Mutating a minibinder against adhesion G protein-coupled receptor E3-like

The target is adhesion G protein-coupled receptor E3-like from Carassius, possibly a single domain of it.

Target sequence: MISALFRIVVNILKLIGHLLSASRTRKISAKAEVELLVMRGNSPPEGDFRMNISGAQLTSHWDTATGNTYHGFTTAGLLSYKGLDESLNCCFDHLETQQKQTYKINSKVVTATFINTETTNLKKPIKLTFSHLKKKNEKHMCVFWDPELDGGAWSTLGCSTVSSRADQTVCSCNKLGSFAVLTVLCDTGVPLNKDI

Starting minibinder sequence: MLSLKERRRKRRREKIREALEKARKPYSLQKGDADPEEVEKEFKELLETPEGKFLFSMFLLEDEDEEEYEEFEEDYEEIVEEL

Backbone model:
């Protein structure tokens, strides 16, 4: 279910990029915020670029977004979901559990996509800077949604936590897809799940 | 004499047709190294999902609220049946 959503978002954003004439398009709706960049030309675009949406910023290099094959078109998309951080506070079974740790999402969930079809061996890692939903002094970690783990689960593989402070976390990821930041909580005998 | 609501619907339907027809024109999609027939099929399959329709509507519509999205879905389905 959730893995299918992320796959649909990735694919439709790429196709929408083909339809756009503007080099930068931003849209905000009740369910999502998205930014799409489109670069056309005889030569691939060069240099760094930055994308901003509510709750997250992406920094990357155009060479990474283009990849090894250029046919006159490069696009990059960044989308944040409204409300998914509440629904997707789950699927932590594949995170390290040697210590009695529990987890809670503390950022928007975002999806990043490039025209580059090599989504797991990026030339340079992408940088994602997340604003926390709540200011917290606990440890935070960057996670990637891996659709291959039991149909979908959060994983740290391919995403490292570069720095973190009470209100934000910086991630460096060598993969494209969907991401979030978790607060890491120590089990004190108090249930961590949302008690509704 | 069209009302405000009828003028908005007419514009929305026109935008949907233009976007679907643009997806059939291979020039800008061929620049992305894509087979036009495969792109059109993939685009239609994605737009059969509620999520795909929603994202597509975000880039076509001036305002993106729940009411306008529901009207978009109705217009989209009618136009696809016409094609």
């Amino acid at each position: 279910m959730i893995s299918a959503l992320f796959r649909i978002v990735v694919n439709i954003l790429k196709l929408i990029g083909h339809l756009l004439s503007a080099s930068r398009t931003r849209k905000i709706s009740a369910k999502a915020e998205v930014e799409l960049l489109v670069m056309r030309g005889n030569s691939p675009p060069e240099g760094d670029f930055r994308m901003n949406i509510s709750g997250a910023q992406l920094t990357s290099h155009w060479d990474t977004a283009t990849g090894n094959t250029y046919h006159g078109f490069t696009t990059a998309g960044l989308l944040s979901y409204k409300g998914l951080d509440e629904s997707l506070n789950c699927c932590f079974d594949h995170l390290e559990t040697q210590q009695k740790q529990t987890y809670k999402i503390n950022s928007k969930v975002v999806t990043a996509t490039f025209i580059n079809t090599e989504t797991t061996n990026l030339k340079k890692p992408i940088k994602l800077t997340f604003s926390h939903l709540k200011k917290k002094n606990e440890k935070h970690m960057c996670v990637f949604w891996d659709p291959e783990l039991d149909g979908g689960a959060w994983s740290t593989l391919g995403c490292s936590t570069v720095s973190s402070r009470a209100d934000q976390t910086v991630c460096s990821c060598n993969k494209l897809g969907s991401f979030a930041v978790l607060t890491v909580l120590c089990d004190t005998g108090v249930p961590l799940n949302k008690d509704i | 004499m069209l009302s405000l609501k009828e003028r908005r619907r007419k514009r929305r339907r026109e935008k949907i047709r233009e976007a679907l027809e643009k997806a059939r024109k291979p020039y800008s999609l061929q620049k992305g190294d894509a087979d036009p027939e495969e792109v059109e099929k993939e685009f239609k399959e994605l737009l059969e999902t509620p999520e795909g329709k929603f994202l597509f509507s975000m880039f076509l519509l001036e305002d993106e609220d729940e009411e306008e999205y529901e009207e978009f879905e109705e217009d989209y389905e009618e136009i696809v049946e016409e094609l």

Every structure and effect on binding described here is a computational prediction, plausible perhaps, but not measured.

The first variant carries the binder mutations Glu42→Val/Phe59→Arg and is predicted to bind worse than the starting design. These positions lie in the binder's second and third helices. Neither design settles reliably on the target, so there are no trustworthy contacts to explain the loss. The starting sequence remains the working design.

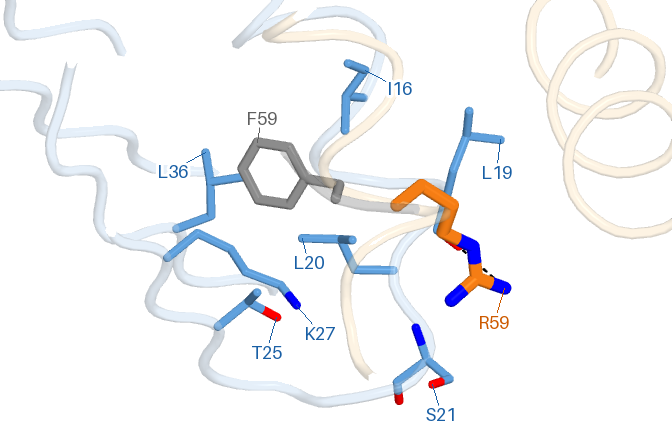
Phe59→Arg near target Ile16, Leu20 and Leu36, with the old side chain in gray, the new one in orange and target residues in blue. Each close-up shows one of several predicted models, with close polar atoms joined by dashes; the text goes by what most predictions agree on, which may be fewer bonds.

Lys31→Glu/Phe56→Met also comes out behind in the prediction. It reverses a charge in the first helix and replaces an aromatic ring in the third with a flexible chain. The binder's placement is still uncertain, so the cause is unknown, and neither mutation is kept.

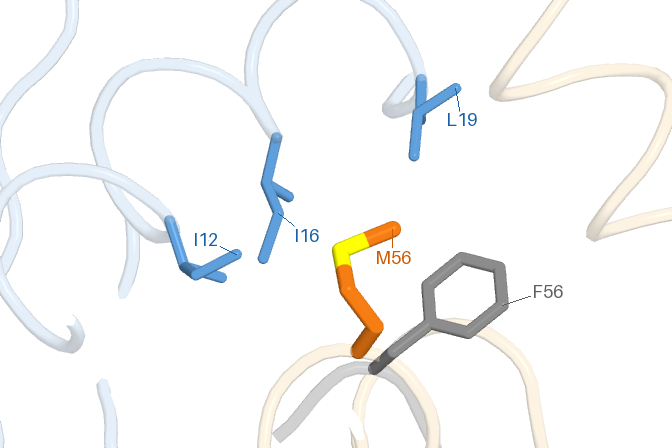
Phe56→Met beside target Ile12, Ile16 and Leu19.

Asp33→Glu/Glu42→Phe gives a predicted loss and is discarded. It lengthens an acidic loop residue and puts a hydrophobic ring on the second helix, but again no dependable binding mode emerges to interpret.

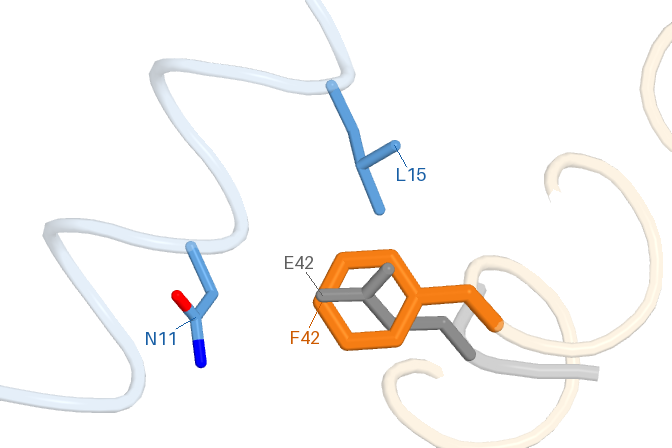
Glu42→Phe near target Asn11 and Leu15.

Gly52→Ala/Phe54→Tyr is predicted to boost binding greatly and becomes the working design. The binder now has a defined position, with both new residues on its third helix facing the target. Ala52 packs against Ile12 in the target's helix. Tyr54 lies against the target's loop residues Ser29 and Lys31, hydrogen bonding to Ser29 and to the backbone of Ala30 and Lys31.

Alanine favors a helix more than glycine does and adds a small hydrophobic surface, while tyrosine adds a hydroxyl suited to a polar loop. Either could help, and because they arrive together, neither can claim the gain alone.

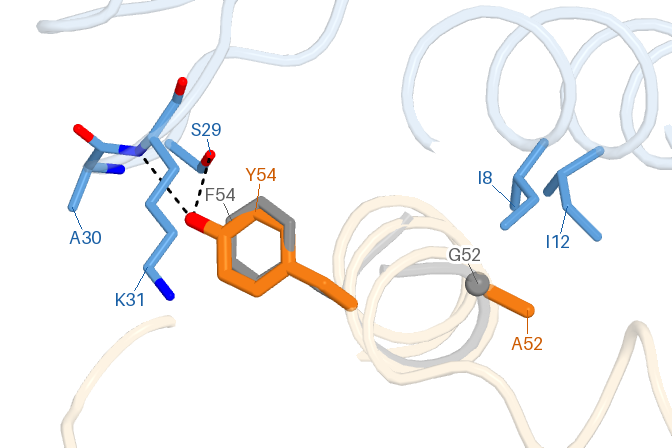
Gly52→Ala and Phe54→Tyr with target Ile8, Ile12, Ser29, Ala30 and Lys31.

With Gln30→Val/Glu64→Asn, the binder is predicted to bind worse than the working design. On the first helix, Gln30 only grazes target Lys14 and His18, whereas valine packs against Lys14. The loop residue Glu64 brushes target Ile28 and Ser29, but asparagine makes no lasting contact. Binder Phe43 gains packing on target Leu15, and Tyr54 loses its bond to the target's Ala30 backbone. These small shifts do not clearly explain the loss, although valine's poor fit in helices may contribute. The pair is dropped.

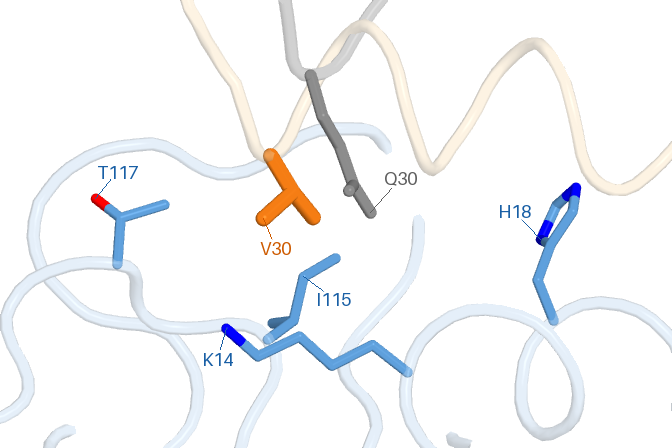
Gln30→Val near target Lys14 and His18.

Pro26→Phe/Gln30→Asp leaves predicted binding about the same. Pro26, in the first helix, touches only His18 on the target, while phenylalanine also reaches Lys14, Leu15, Phe73 and Ile115. Asp30 forms a salt bridge with target Lys14, and binder Leu29 and Phe43 pick up contacts too. On the third helix, however, Tyr54 loses its bond to target Ala30, Phe56 leaves target Leu19, and Met58 leaves target Ala32. Gains on one helix may be offset on the other, and the working design stays as it is.

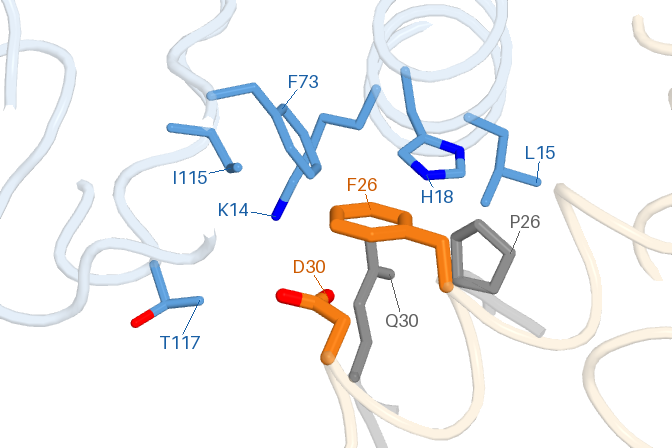
Pro26→Phe and Gln30→Asp with target Lys14, Leu15, His18, Phe73 and Ile115.

Ala23→Met/Met58→Phe is predicted to diminish binding and is set aside. Met23, in the first helix, adds target Leu19 to alanine's contact with Leu15. Met58, in the third, rests on target Lys27, Ser29, Ala32 and Val34, and phenylalanine trades Ala32 for Ile28. Nearby, Tyr54 loosens its hold on the target loop and Phe56 loses target Leu19. A rigid ring may fit these strands less well than flexible methionine, though Met23 could also be responsible.

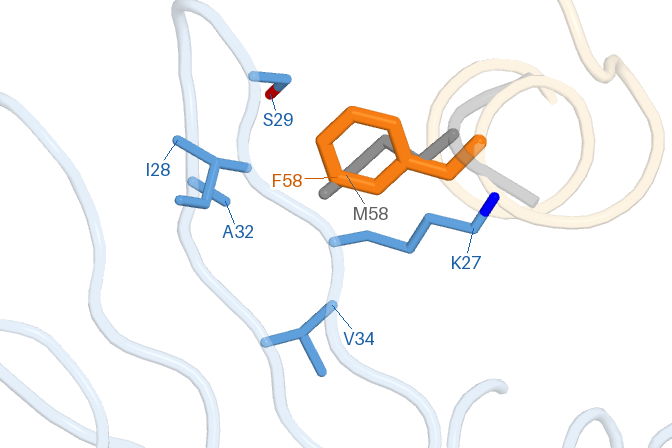
Met58→Phe against target Lys27, Ile28, Ser29, Ala32 and Val34.

Ala19→Ile/Ala52→Tyr brings a large predicted loss. Both larger residues touch more of the target: Ile19, in the first helix, packs on the Leu19 that alanine hardly reaches, and Tyr52 contacts Ile8 as well as Ile12. Yet binder Ala23, Leu46 and Phe56 lose their packing on target Leu15, Ile12 and Leu19, respectively. The added bulk probably props the helices apart, and both alanines stay.

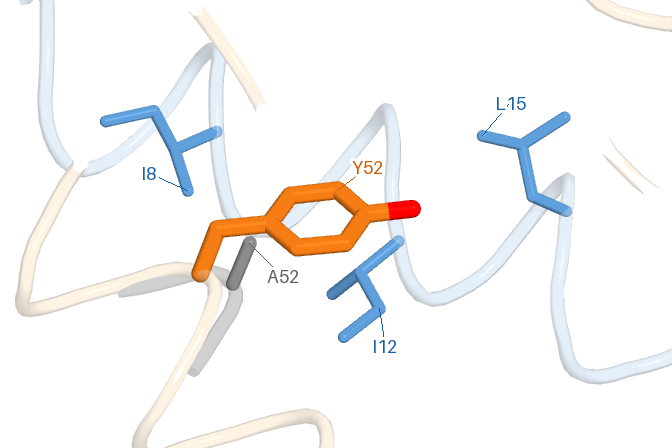
Ala52→Tyr beside target Ile8, Ile12 and Leu15.

Glu51→Asp/Met58→Gln comes out far behind in the prediction. Glu51, early in the third helix, packs on target Leu5 and Ile8, presumably through its methylene groups, and the shorter aspartate scarcely reaches them. Gln58 keeps target Ser29 but gives up Lys27, Ala32 and Val34. Glutamine is close to methionine in length, but its polar amide is a poor partner for nonpolar side chains. Both mutations remove packing and may share the blame, and neither is kept.

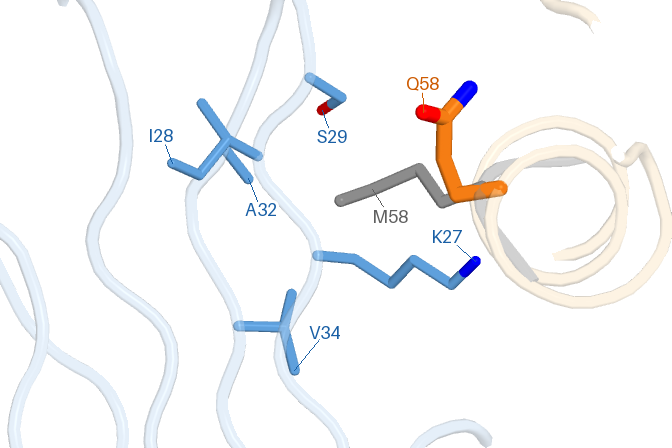
Met58→Gln near target Lys27, Ser29, Ala32 and Val34.

For Tyr27→Gln/Phe59→Tyr, the predicted loss is large. Tyr27, in the first helix, packs on target Leu15, a contact glutamine does not sustain. Phe59 sits between the target's helix and strands, touching Ile16, Leu20, Thr25, Lys27, Val34 and Leu36. Tyr59 keeps Ile16 and Leu20, packs on target Leu19 and hydrogen bonds to its backbone, but loses all the strand contacts. The hydroxyl seems to steer the ring away from a largely hydrophobic pocket, though the loss of Tyr27 may matter too. The working design keeps both original rings.

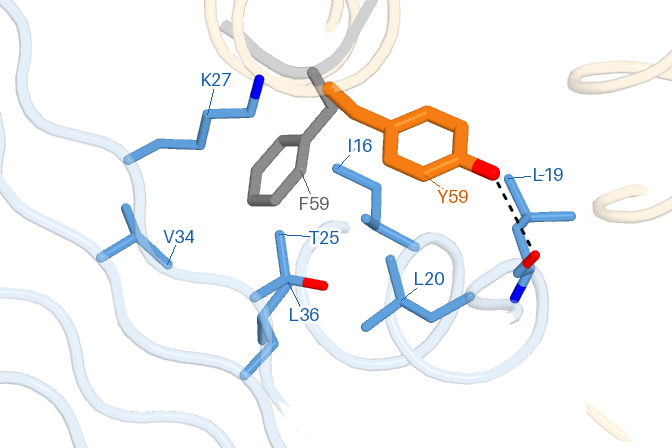
Phe59→Tyr among target Ile16, Leu19, Leu20, Thr25, Lys27, Val34 and Leu36.

Phe43→Lys/Leu46→Met, both in the second helix, is predicted to bind worse and is not adopted. Lysine loses phenylalanine's faint contact with target Leu15, while methionine matches leucine's contacts with target Ile8, Asn11 and Ile12. Elsewhere, Tyr27 loses target Leu15 and Tyr54 its bond to target Ala30. Phe43 may help hold the binder's own helices in place, but the contacts do not establish this.

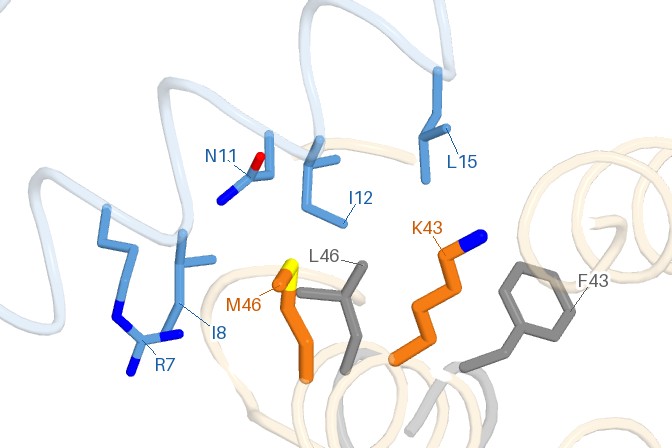
Phe43→Lys and Leu46→Met with target Ile8, Asn11, Ile12 and Leu15.

Gln30→Tyr/Tyr54→Asn makes no clear difference to predicted binding. Tyr30 packs on target Lys14, Leu15 and Ile115 and hydrogen bonds to His18, far more than glutamine does. Asn54 retains only packing on target Lys31, losing all of tyrosine's hydrogen bonds. Either the two changes cancel, or those bonds matter less than they appear to. The working design is unchanged.

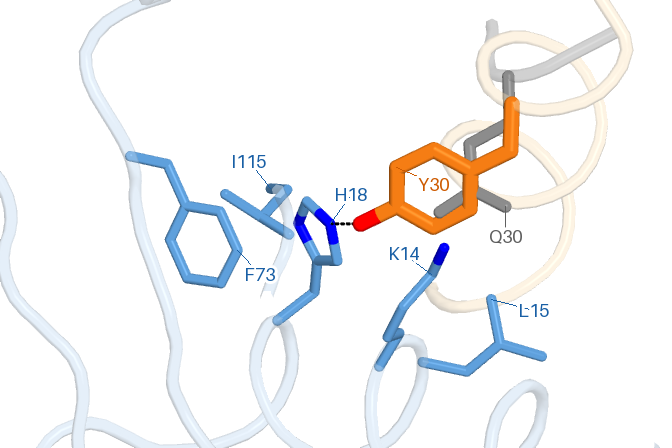
Gln30→Tyr with target Lys14, Leu15, His18 and Ile115.

Ala23→Met/Leu46→Trp is predicted to diminish binding sharply. Met23 again spans target Leu15 and Leu19, and Trp46 adds target Leu15 to leucine's contacts. Other binder residues gain contacts as well, but Phe56 loses target Ile12. Tryptophan may crowd that region, although Met23 has now appeared in two losing variants and cannot be cleared. Both mutations are discarded.

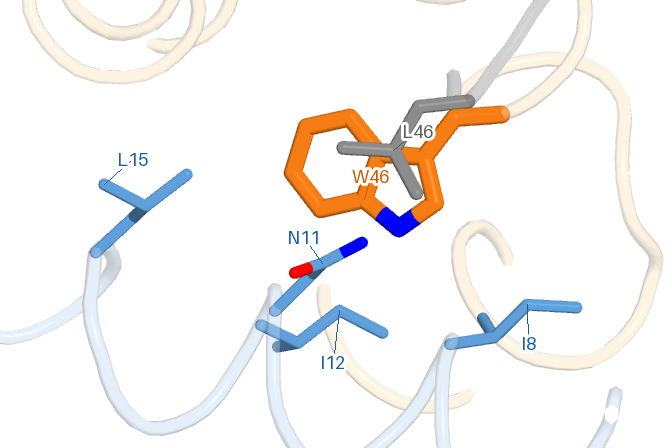
Leu46→Trp against target Ile8, Asn11, Ile12 and Leu15.

Ala23→Thr/Gln30→Met gives a predicted gain and becomes the new working design. Thr23 reaches both Leu15 and Leu19 on the target, as methionine does, but with less bulk. Met30 replaces glutamine's glancing contacts with packing on target Asn11 and Lys14, plausibly lying along the lysine's hydrocarbon stem. Binder Ala19 also closes onto target Leu19. The first helix seems to fit more snugly at no cost to the third, though the two mutations' shares are unknown.

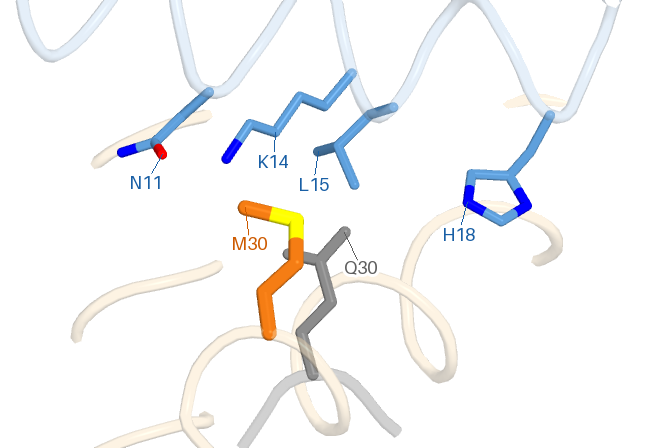
Gln30→Met with target Asn11, Lys14, Leu15 and His18.

Glu51→Val/Tyr54→Gln comes out level with this working design in the prediction and is not carried forward. Valine preserves the packing on target Leu5 and Ile8, suggesting that position 51 needs nonpolar contact more than a negative charge. Gln54 only skims target Lys31, while binder Met58 gains target Ile28. Once again Tyr54's hydrogen bonds vanish without a net penalty, so they may be dispensable, unless valine compensates.

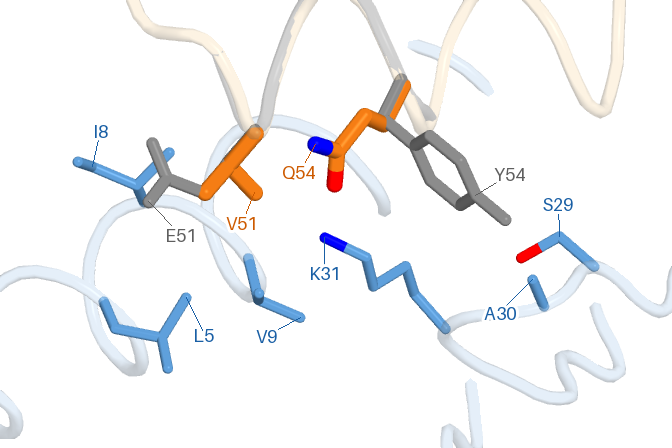
Glu51→Val and Tyr54→Gln with target Leu5, Ile8, Ser29, Ala30 and Lys31.

Glu51→Arg/Phe56→Met is predicted to bind much worse and is dropped. Arg51 still touches target Leu5 and Ile8, and Met56 still touches target Ile12, Ile16 and Leu19, so the contacts alone do not explain the result. Methionine may cover this hydrophobic face less fully than phenylalanine, or a positive charge may be unfavorable near the start of the third helix.

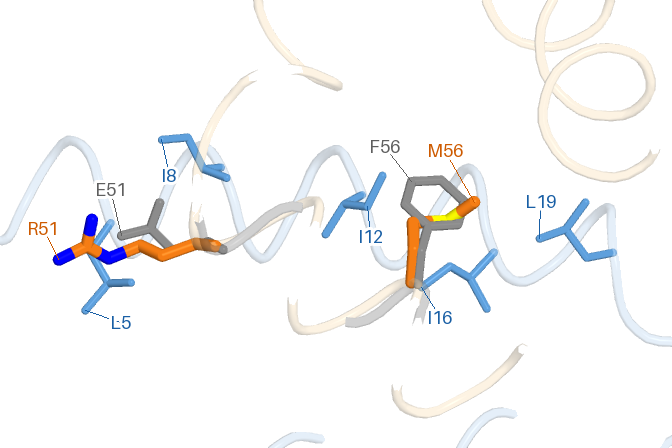
Glu51→Arg and Phe56→Met with target Leu5, Ile8, Ile12, Ile16 and Leu19.

The best design overall carries Ala23→Thr/Gln30→Met/Gly52→Ala/Phe54→Tyr. It is predicted to bind far better than the starting design, with a confidently modelled interface.

Final sequence: MLSLKERRRKRRREKIREALEKTRKPYSLMKGDADPEEVEKEFKELLETPEAKYLFSMFLLEDEDEEEYEEFEEDYEEIVEEL

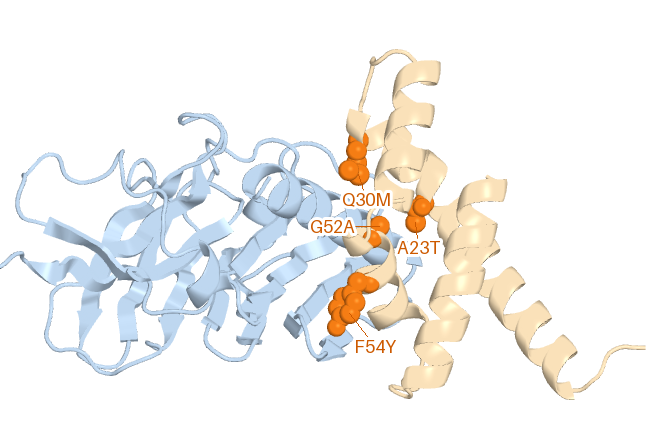
The whole final complex, with the target in pale blue, the binder in pale orange and side chains that differ from the start as orange spheres.

The predictions favor a binder that closely covers the hydrophobic face of the target's helix, from Leu5 to Leu19, and extends onto the neighboring strands. The third helix carries much of this interface, with small Ala52 against target Ile12, Leu55 and Phe56 along the same face, flexible Met58 on the strands, and Phe59 between helix and strands. Binder position 51 accepts glutamate or valine, both of which pack on target Leu5 and Ile8. Tyr54 complements the target's polar loop but appears replaceable. The other helices complete the fit with medium-sized Leu46, compact Ala19 and Thr23, aromatic Tyr27, and Met30 against target Asn11 and Lys14.

Since mutations come in pairs, the cautions are inferences. The predictions disfavor added bulk at binder positions 19, 46 and 52, methionine at 23 or 56, a ring or an amide at 58, polar groups at 59, and aspartate or arginine at 51. Above all, they favor new contacts that leave the existing hydrophobic packing intact.